The target was an RNA polymerase sigma factor 70 region 4 type 2 domain-containing protein from Bacillota.

Target sequence: MIKMNEKKLNMFAKQEEYAALRNFIKIVESSGEGGMAASVKRAIDRELTRRQRQMVYMYYLEQMRMQDIADELGLSISSVSRTIKRGRRRLKSCLRYGGKALMDAMED

Starting nanobody, numbered sequentially along the chain: EVQLLESGGGEVQPGGSLRLSCAASGFFLSVRHISWYRQAPGKQREWVSTITDDGSIAYAESVKGRFTISRDNAKNTLYLQMSSLRAEDTAVYYCAKLPAGSKPNDADGPLYWGQGTLVTVKP

All structures and outcomes were computed, not measured in experiments.

## Step 1: Gly26 and Phe27

Predicted binding after Gly26→Gln and Phe27→Glu in the binder's CDR1 deteriorated sharply. Phe27 had rested against target Glu62, which Gly26 only grazed, and the variant could not be placed reliably. An acid beside Glu62 may have been repelled, though neither mutation was tried alone. The starting design remained the template.

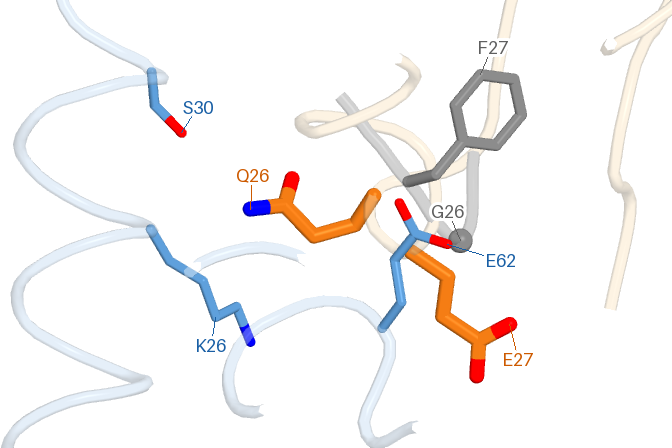
Gly26→Gln and Phe27→Glu overlaid on the template's pose, with old side chains gray, new ones orange, and target Lys26, Ser30 and Glu62 blue. Here and below, any dashes link polar atoms that lie close in one sampled model; a bond that most other predictions lack is treated as absent in the text.

## Step 2: Asp108

Modeling suggested that, upon Asp108→Ala in CDR3, the binder gained affinity. Neither residue made lasting contact with the target, so the effect was probably indirect. Binder Val31 acquired a backbone hydrogen bond to target Gln54. This variant became the template.

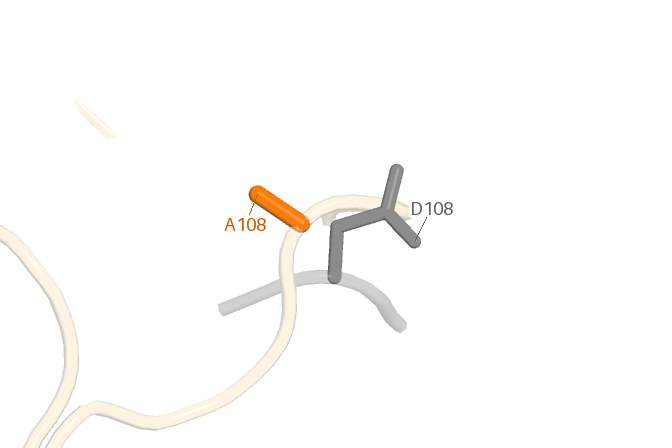
Asp108→Ala, with no target residue near enough to draw.

## Step 3: Leu29 and CDR3

Leu29→Ile in CDR1 with Ala100→Leu, Gly101→Ser and Gly109→Glu in CDR3, when placed in the template, seemed favorable to predicted binding. Leu100 kept alanine's backbone hydrogen bond to target Glu72 and its packing against Met58, while exchanging Leu73 for Gln54. Ser101 hydrogen-bonded to the Glu72 backbone, where glycine had made only glancing contact. Binder positions 29 and 109 stayed off the interface.

Among other shifts, binder Asp54 gained a salt bridge to target Arg50, and Val31 lost its new hydrogen bond. No single mutation could be credited, and all four were carried forward.

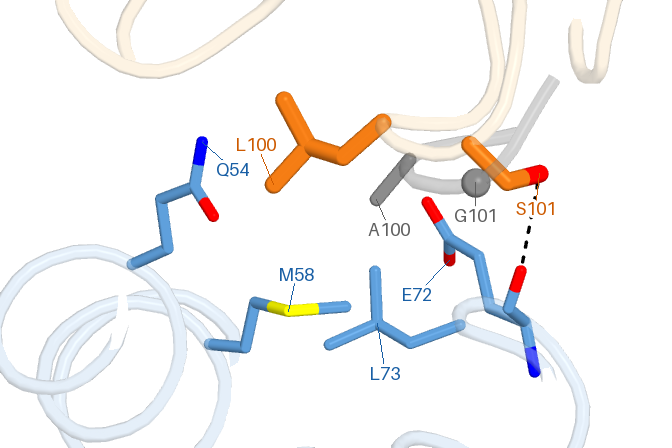
Ala100→Leu and Gly101→Ser beside target Gln54, Met58, Glu72 and Leu73.

## Step 4: Ser30

Scoring Ser30→Gly in CDR1 suggested better predicted binding. Serine's hydrogen bond to target Glu29 gave way to a backbone bond to target Arg53. Binder Phe28 left target Ser30 and engaged Tyr57 and Glu62, although CDR3 lost contacts with target Glu72. Glycine's flexibility may have let CDR1 settle against the helix. The mutation was kept.

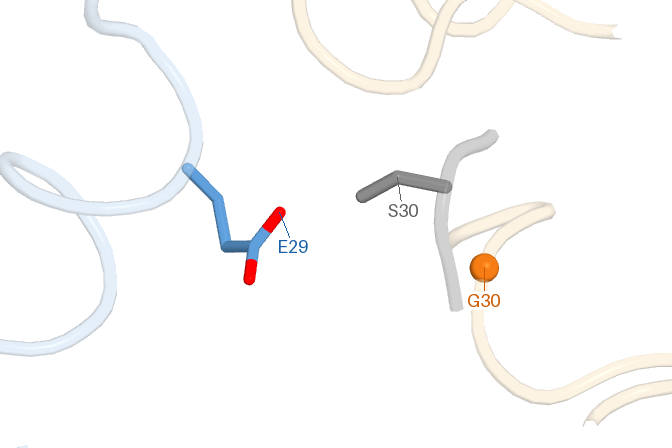
Ser30→Gly beside target Glu29.

## Step 5: Val31 and Asn105

The variant with Val31→Ile in CDR1 and Asn105→Trp in CDR3 showed improved computed binding. Ile31 kept valine's packing against target Gln54 and Tyr57, reached Met58 and added a backbone hydrogen bond to Gln54, while binder Gly30 lost its bond to Arg53. Trp105 had no stable target partner. Isoleucine's extra carbon plausibly filled space along the helix, but its effect was not isolated. Both mutations entered the template.

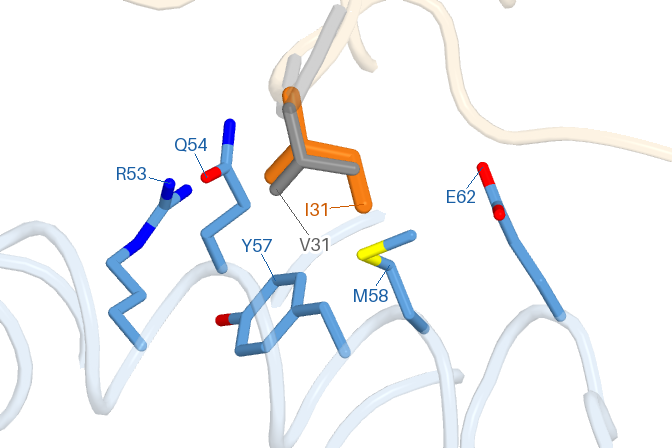
Val31→Ile among target Arg53, Gln54, Tyr57, Met58 and Glu62.

## Step 6: Ile31 and Arg32

Consider Ile31→Tyr with Arg32→Asn in CDR1, which greatly worsened predicted binding. Arg32 had formed salt bridges with target Glu62 and Glu72, which short, neutral asparagine could not replace. Tyr31 hydrogen-bonded to target Arg53 but left Met58, and binder Asp54 lost its bridge to target Arg50. Lost charge pairing was a likely contributor. The step 5 template stayed.

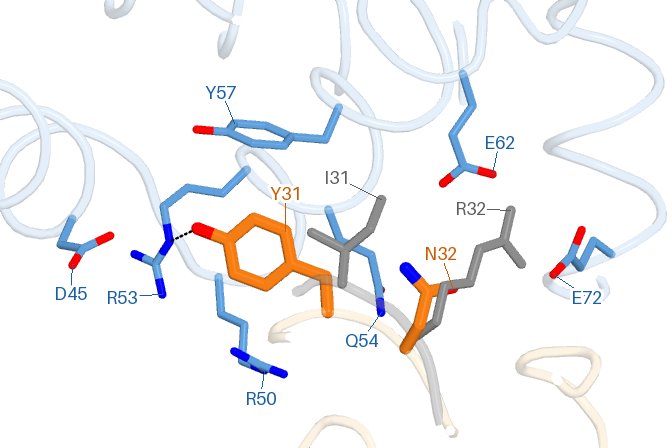
Ile31→Tyr and Arg32→Asn near target Arg53, Gln54, Tyr57, Glu62 and Glu72.

## Step 7: All three CDRs

Modeled binding after Phe28→Val, Asp54→Gly, Leu100→Asn and Ser101→Leu deteriorated severely. The smaller Val28 no longer reached target Glu29 or Tyr57, Gly54 in CDR2 gave up the salt bridge to target Arg50, and polar Asn100 left target Gln54, Met58 and Leu73 for Glu72. New backbone hydrogen bonds from binder Leu101 and Ser102 to Glu72 apparently could not compensate. The set was discarded.

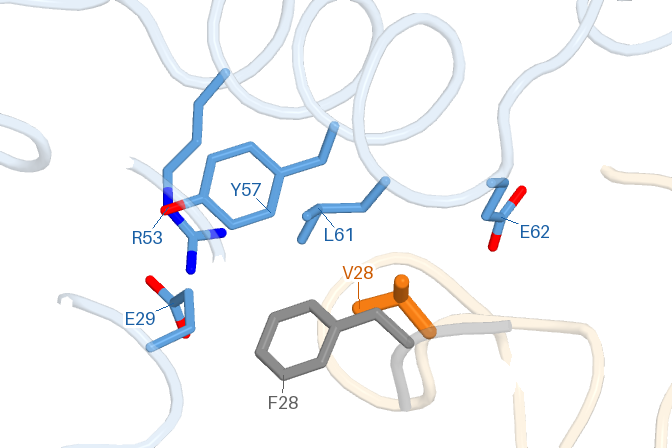
Phe28→Val near target Glu29, Tyr57, Leu61 and Glu62.

## Step 8: Arg32 and Asp54

Modeling suggested that, upon Arg32→Ser and Asp54→Leu, the binder lost much of its affinity. No dependable binding arrangement emerged. The pair removed the charges that had bridged CDR1 to target Glu62 and Glu72, and CDR2 to target Arg50, which may have left the loops unanchored. Neither mutation was kept.

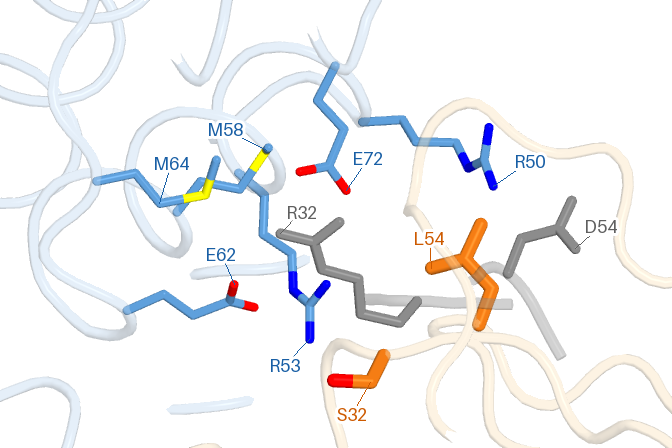
Arg32→Ser and Asp54→Leu near target Arg50, Glu62 and Glu72.

## Step 9: Phe28

Phe28→Arg, when placed in the template, seemed highly unfavorable to predicted binding. Arginine retained the contact with target Leu61 and the backbone hydrogen bond to Glu62, but lost Glu29 and Tyr57. A flexible, charged chain was probably a poor substitute for a flat ring on this largely hydrophobic patch. Phe28 stayed.

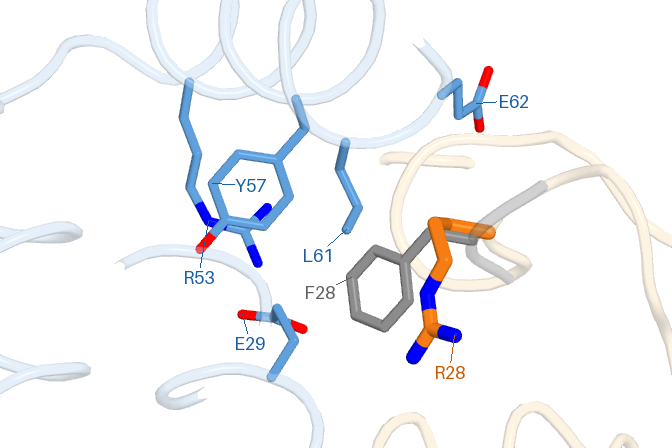
Phe28→Arg near target Glu29, Tyr57, Leu61 and Glu62.

## Step 10: Phe27

Scoring Phe27→Pro suggested far poorer predicted binding. The ring had lain against target Glu62, and with proline the binder's position became uncertain. Losing that ring, restricting the CDR1 backbone, or both could have been responsible. The template was unchanged.

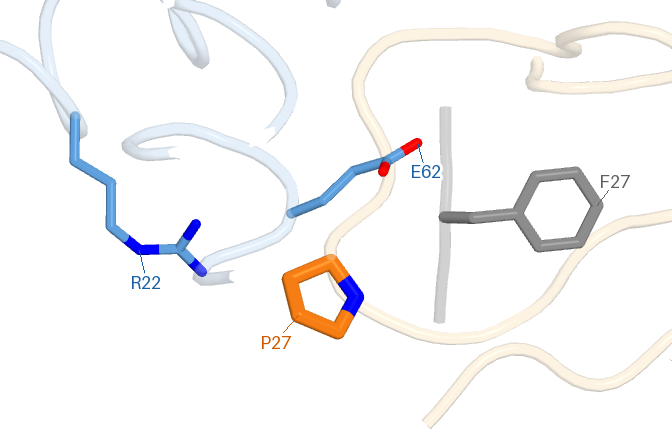
Phe27→Pro overlaid on the template's pose, near target Arg22 and Glu62.

## Step 11: Arg32 and CDR3

The Arg32→Tyr, Pro99→Leu, Leu100→Ala and Lys103→Ala variant showed reduced computed binding. Tyr32 replaced arginine's salt bridges with packing against target Met58, Glu62 and Glu72 and a hydrogen bond to Glu62, while binder Lys97 picked up a bridge to Glu72. Ala100 also engaged Glu72 but gave up target Gln54, Met58 and Leu73. Binder positions 99 and 103 made little or no contact either way. The gains apparently fell short of the losses, and the set was dropped.

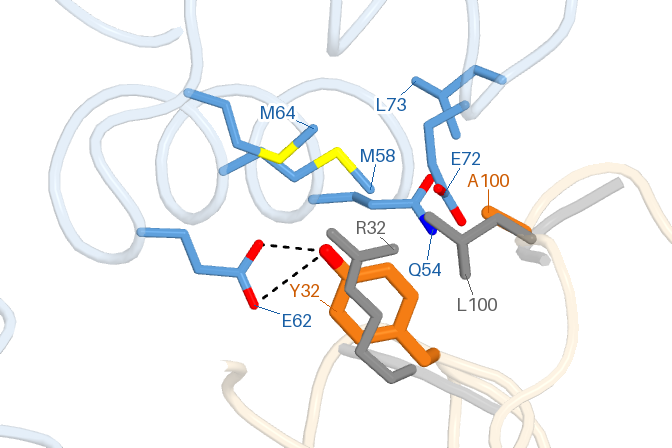
Arg32→Tyr and Leu100→Ala near target Gln54, Met58, Glu62, Glu72 and Leu73.

## Step 12: Phe27 and CDR3

Consider Phe27→Tyr, Leu98→Ile, Ser101→Arg and Leu111→Ile, which together worsened predicted binding. Tyr27 still lay against target Glu62, and Ile98 and Ile111 sat off the interface. Where serine had only brushed target Glu72, Arg101 lay along Glu72, Leu73 and Gly74 and hydrogen-bonded to the Asp71 backbone. Binder Leu100 lost target Gln54, but the contacts did not clearly explain the decline. None was adopted.

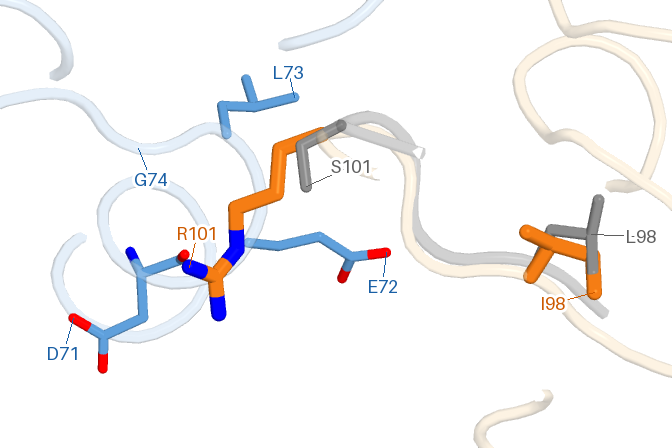
Ser101→Arg and Leu98→Ile with target Asp71, Glu72, Leu73 and Gly74.

## Step 13: Leu100

Predicted binding after Leu100→His in CDR3 deteriorated. Histidine still touched target Gln54 and Leu73 and added a hydrogen bond to Gln54, but lost Met58. CDR1 also lost some packing. Nonpolar contact with methionine seemed worth more here than the new polar bond, and Leu100 stayed.

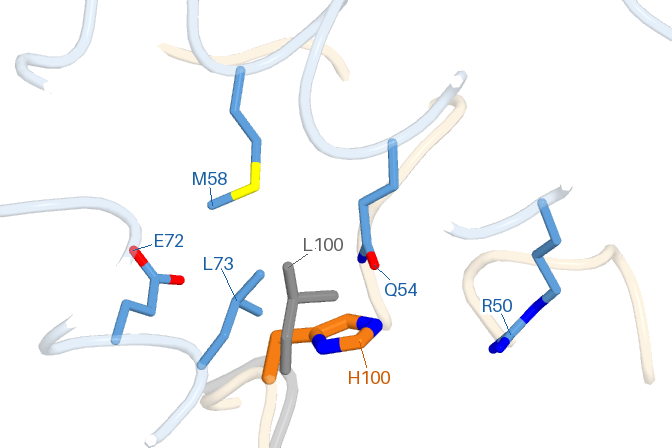
Leu100→His near target Gln54, Met58 and Leu73.

## Step 14: Arg32 and Leu111

Modeling suggested that, upon Arg32→Lys and Leu111→Tyr, the binder lost affinity. Lys32 preserved the bridges to target Glu62 and Glu72, and binder Lys97 added one to Glu72, while Tyr111 lost leucine's faint contact there. Binder Phe27 and Leu100 slipped off target Glu62 and Gln54, respectively. Arginine's shape may have mattered beyond its charge, although Tyr111 could equally have been the cause. Both mutations were dropped.

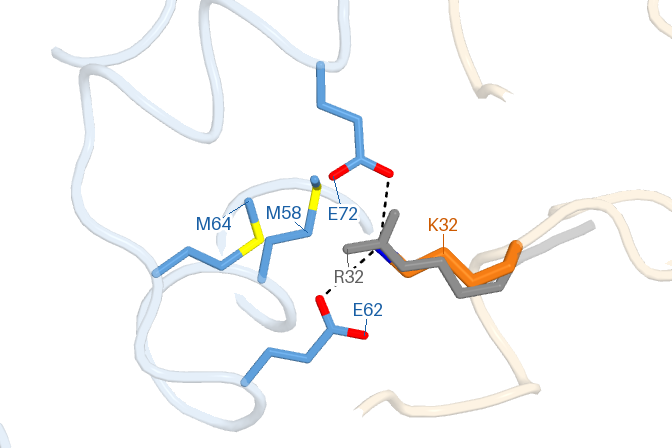
Arg32→Lys near target Met58, Glu62, Met64 and Glu72.

## Step 15: Ile31 and Arg32

Ile31→Tyr with Arg32→Gln, when placed in the template, seemed strongly unfavorable to modeled binding. The complex was too uncertain to assign new contacts. As in step 6, a neutral amide replaced the partner of target Glu62 and Glu72, and a bulky ring replaced the isoleucine against Gln54, Tyr57 and Met58. Either could have disrupted the fit, and the template stood.

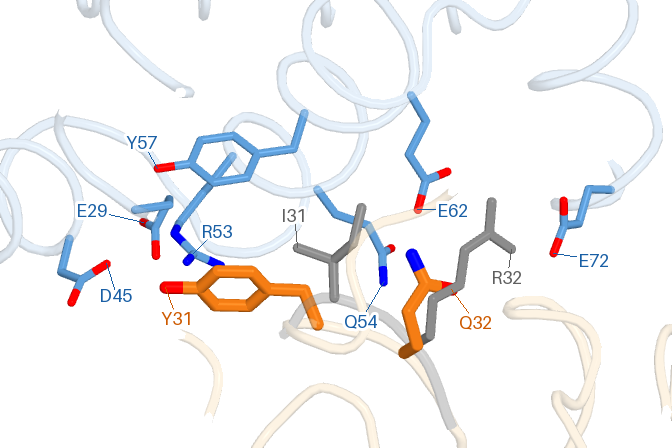
Ile31→Tyr and Arg32→Gln overlaid on the template's pose, near target Gln54, Tyr57, Glu62 and Glu72.

## Step 16: Phe28

Scoring Phe28→Leu suggested much poorer predicted binding. Leucine held on to target Tyr57, Leu61 and Glu62 but missed Glu29. Binder Ile31 also lost target Met58, and Asp54 its bridge to target Arg50. Hydrophobicity alone appeared insufficient, and the ring may have helped seat the wider interface. Phe28 was retained.

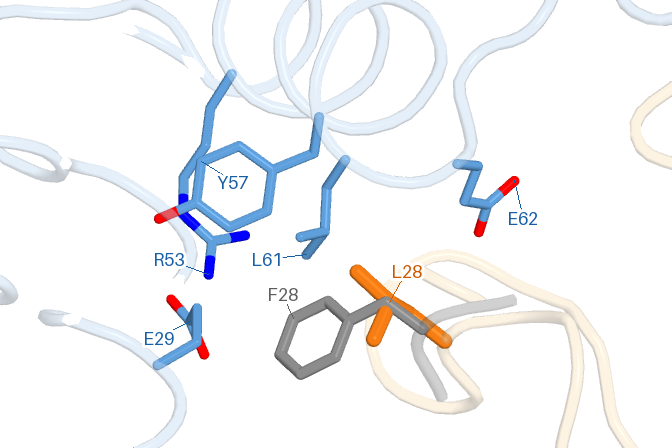
Phe28→Leu near target Glu29, Tyr57, Leu61 and Glu62.

## Step 17: CDR3

The Leu98→Ile, Lys103→Ala, Pro104→Gly and Leu111→Asp variant showed essentially unchanged computed binding. Of the old residues, only Leu111 had even skimmed the target, at Glu72, and none of the new ones made persistent contact, which probably explained the tolerance. Binder Leu100 regained its backbone hydrogen bond to Glu72. The template was not replaced.

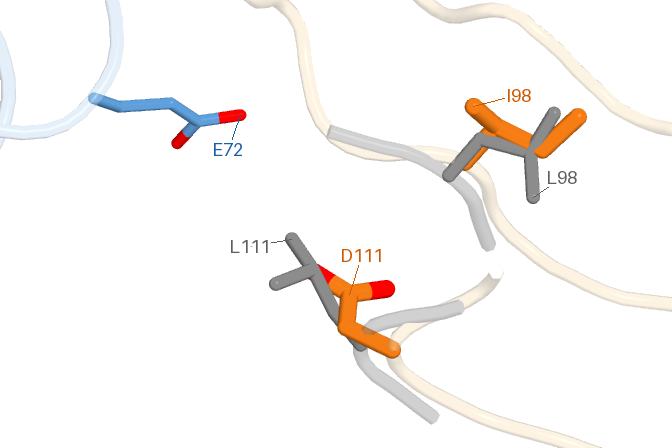
Leu111→Asp and Leu98→Ile with target Glu72.

## The resulting design

The step 5 template was the best overall, with a confidently modeled interface and far better predicted binding than the start.

Final sequence: EVQLLESGGGEVQPGGSLRLSCAASGFFIGIRHISWYRQAPGKQREWVSTITDDGSIAYAESVKGRFTISRDNAKNTLYLQMSSLRAEDTAVYYCAKLPLSSKPWDAAEPLYWGQGTLVTVKP

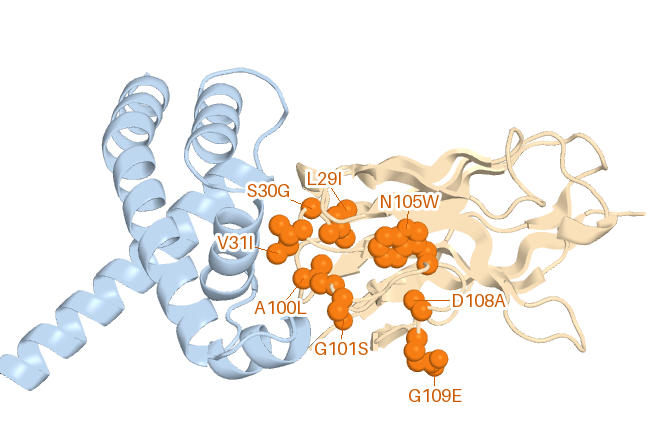
The final complex, with the target pale blue, the binder pale orange and side chains differing from the start as orange spheres.

The predictions favored nonpolar packing on the target's helices, flanked by paired charges. In the binder's CDR1, that meant phenylalanine at 27 against target Glu62, phenylalanine at 28 across Glu29, Tyr57 and Leu61, glycine at 30, and an aliphatic side chain such as isoleucine at 31 against Gln54, Tyr57 and Met58. In CDR3, leucine at 100 covered target Gln54, Met58 and Leu73. Binder Arg32 paired with target Glu62 and Glu72, while binder Asp53 and Asp54 met target Gln54 and Arg50, respectively.

The predictions argued against proline at 27, leucine or arginine at 28, and histidine at 100. Every variant lacking Arg32 or Asp54 also fared worse, though always alongside other mutations. CDR3 positions outside the interface appeared to offer the most freedom.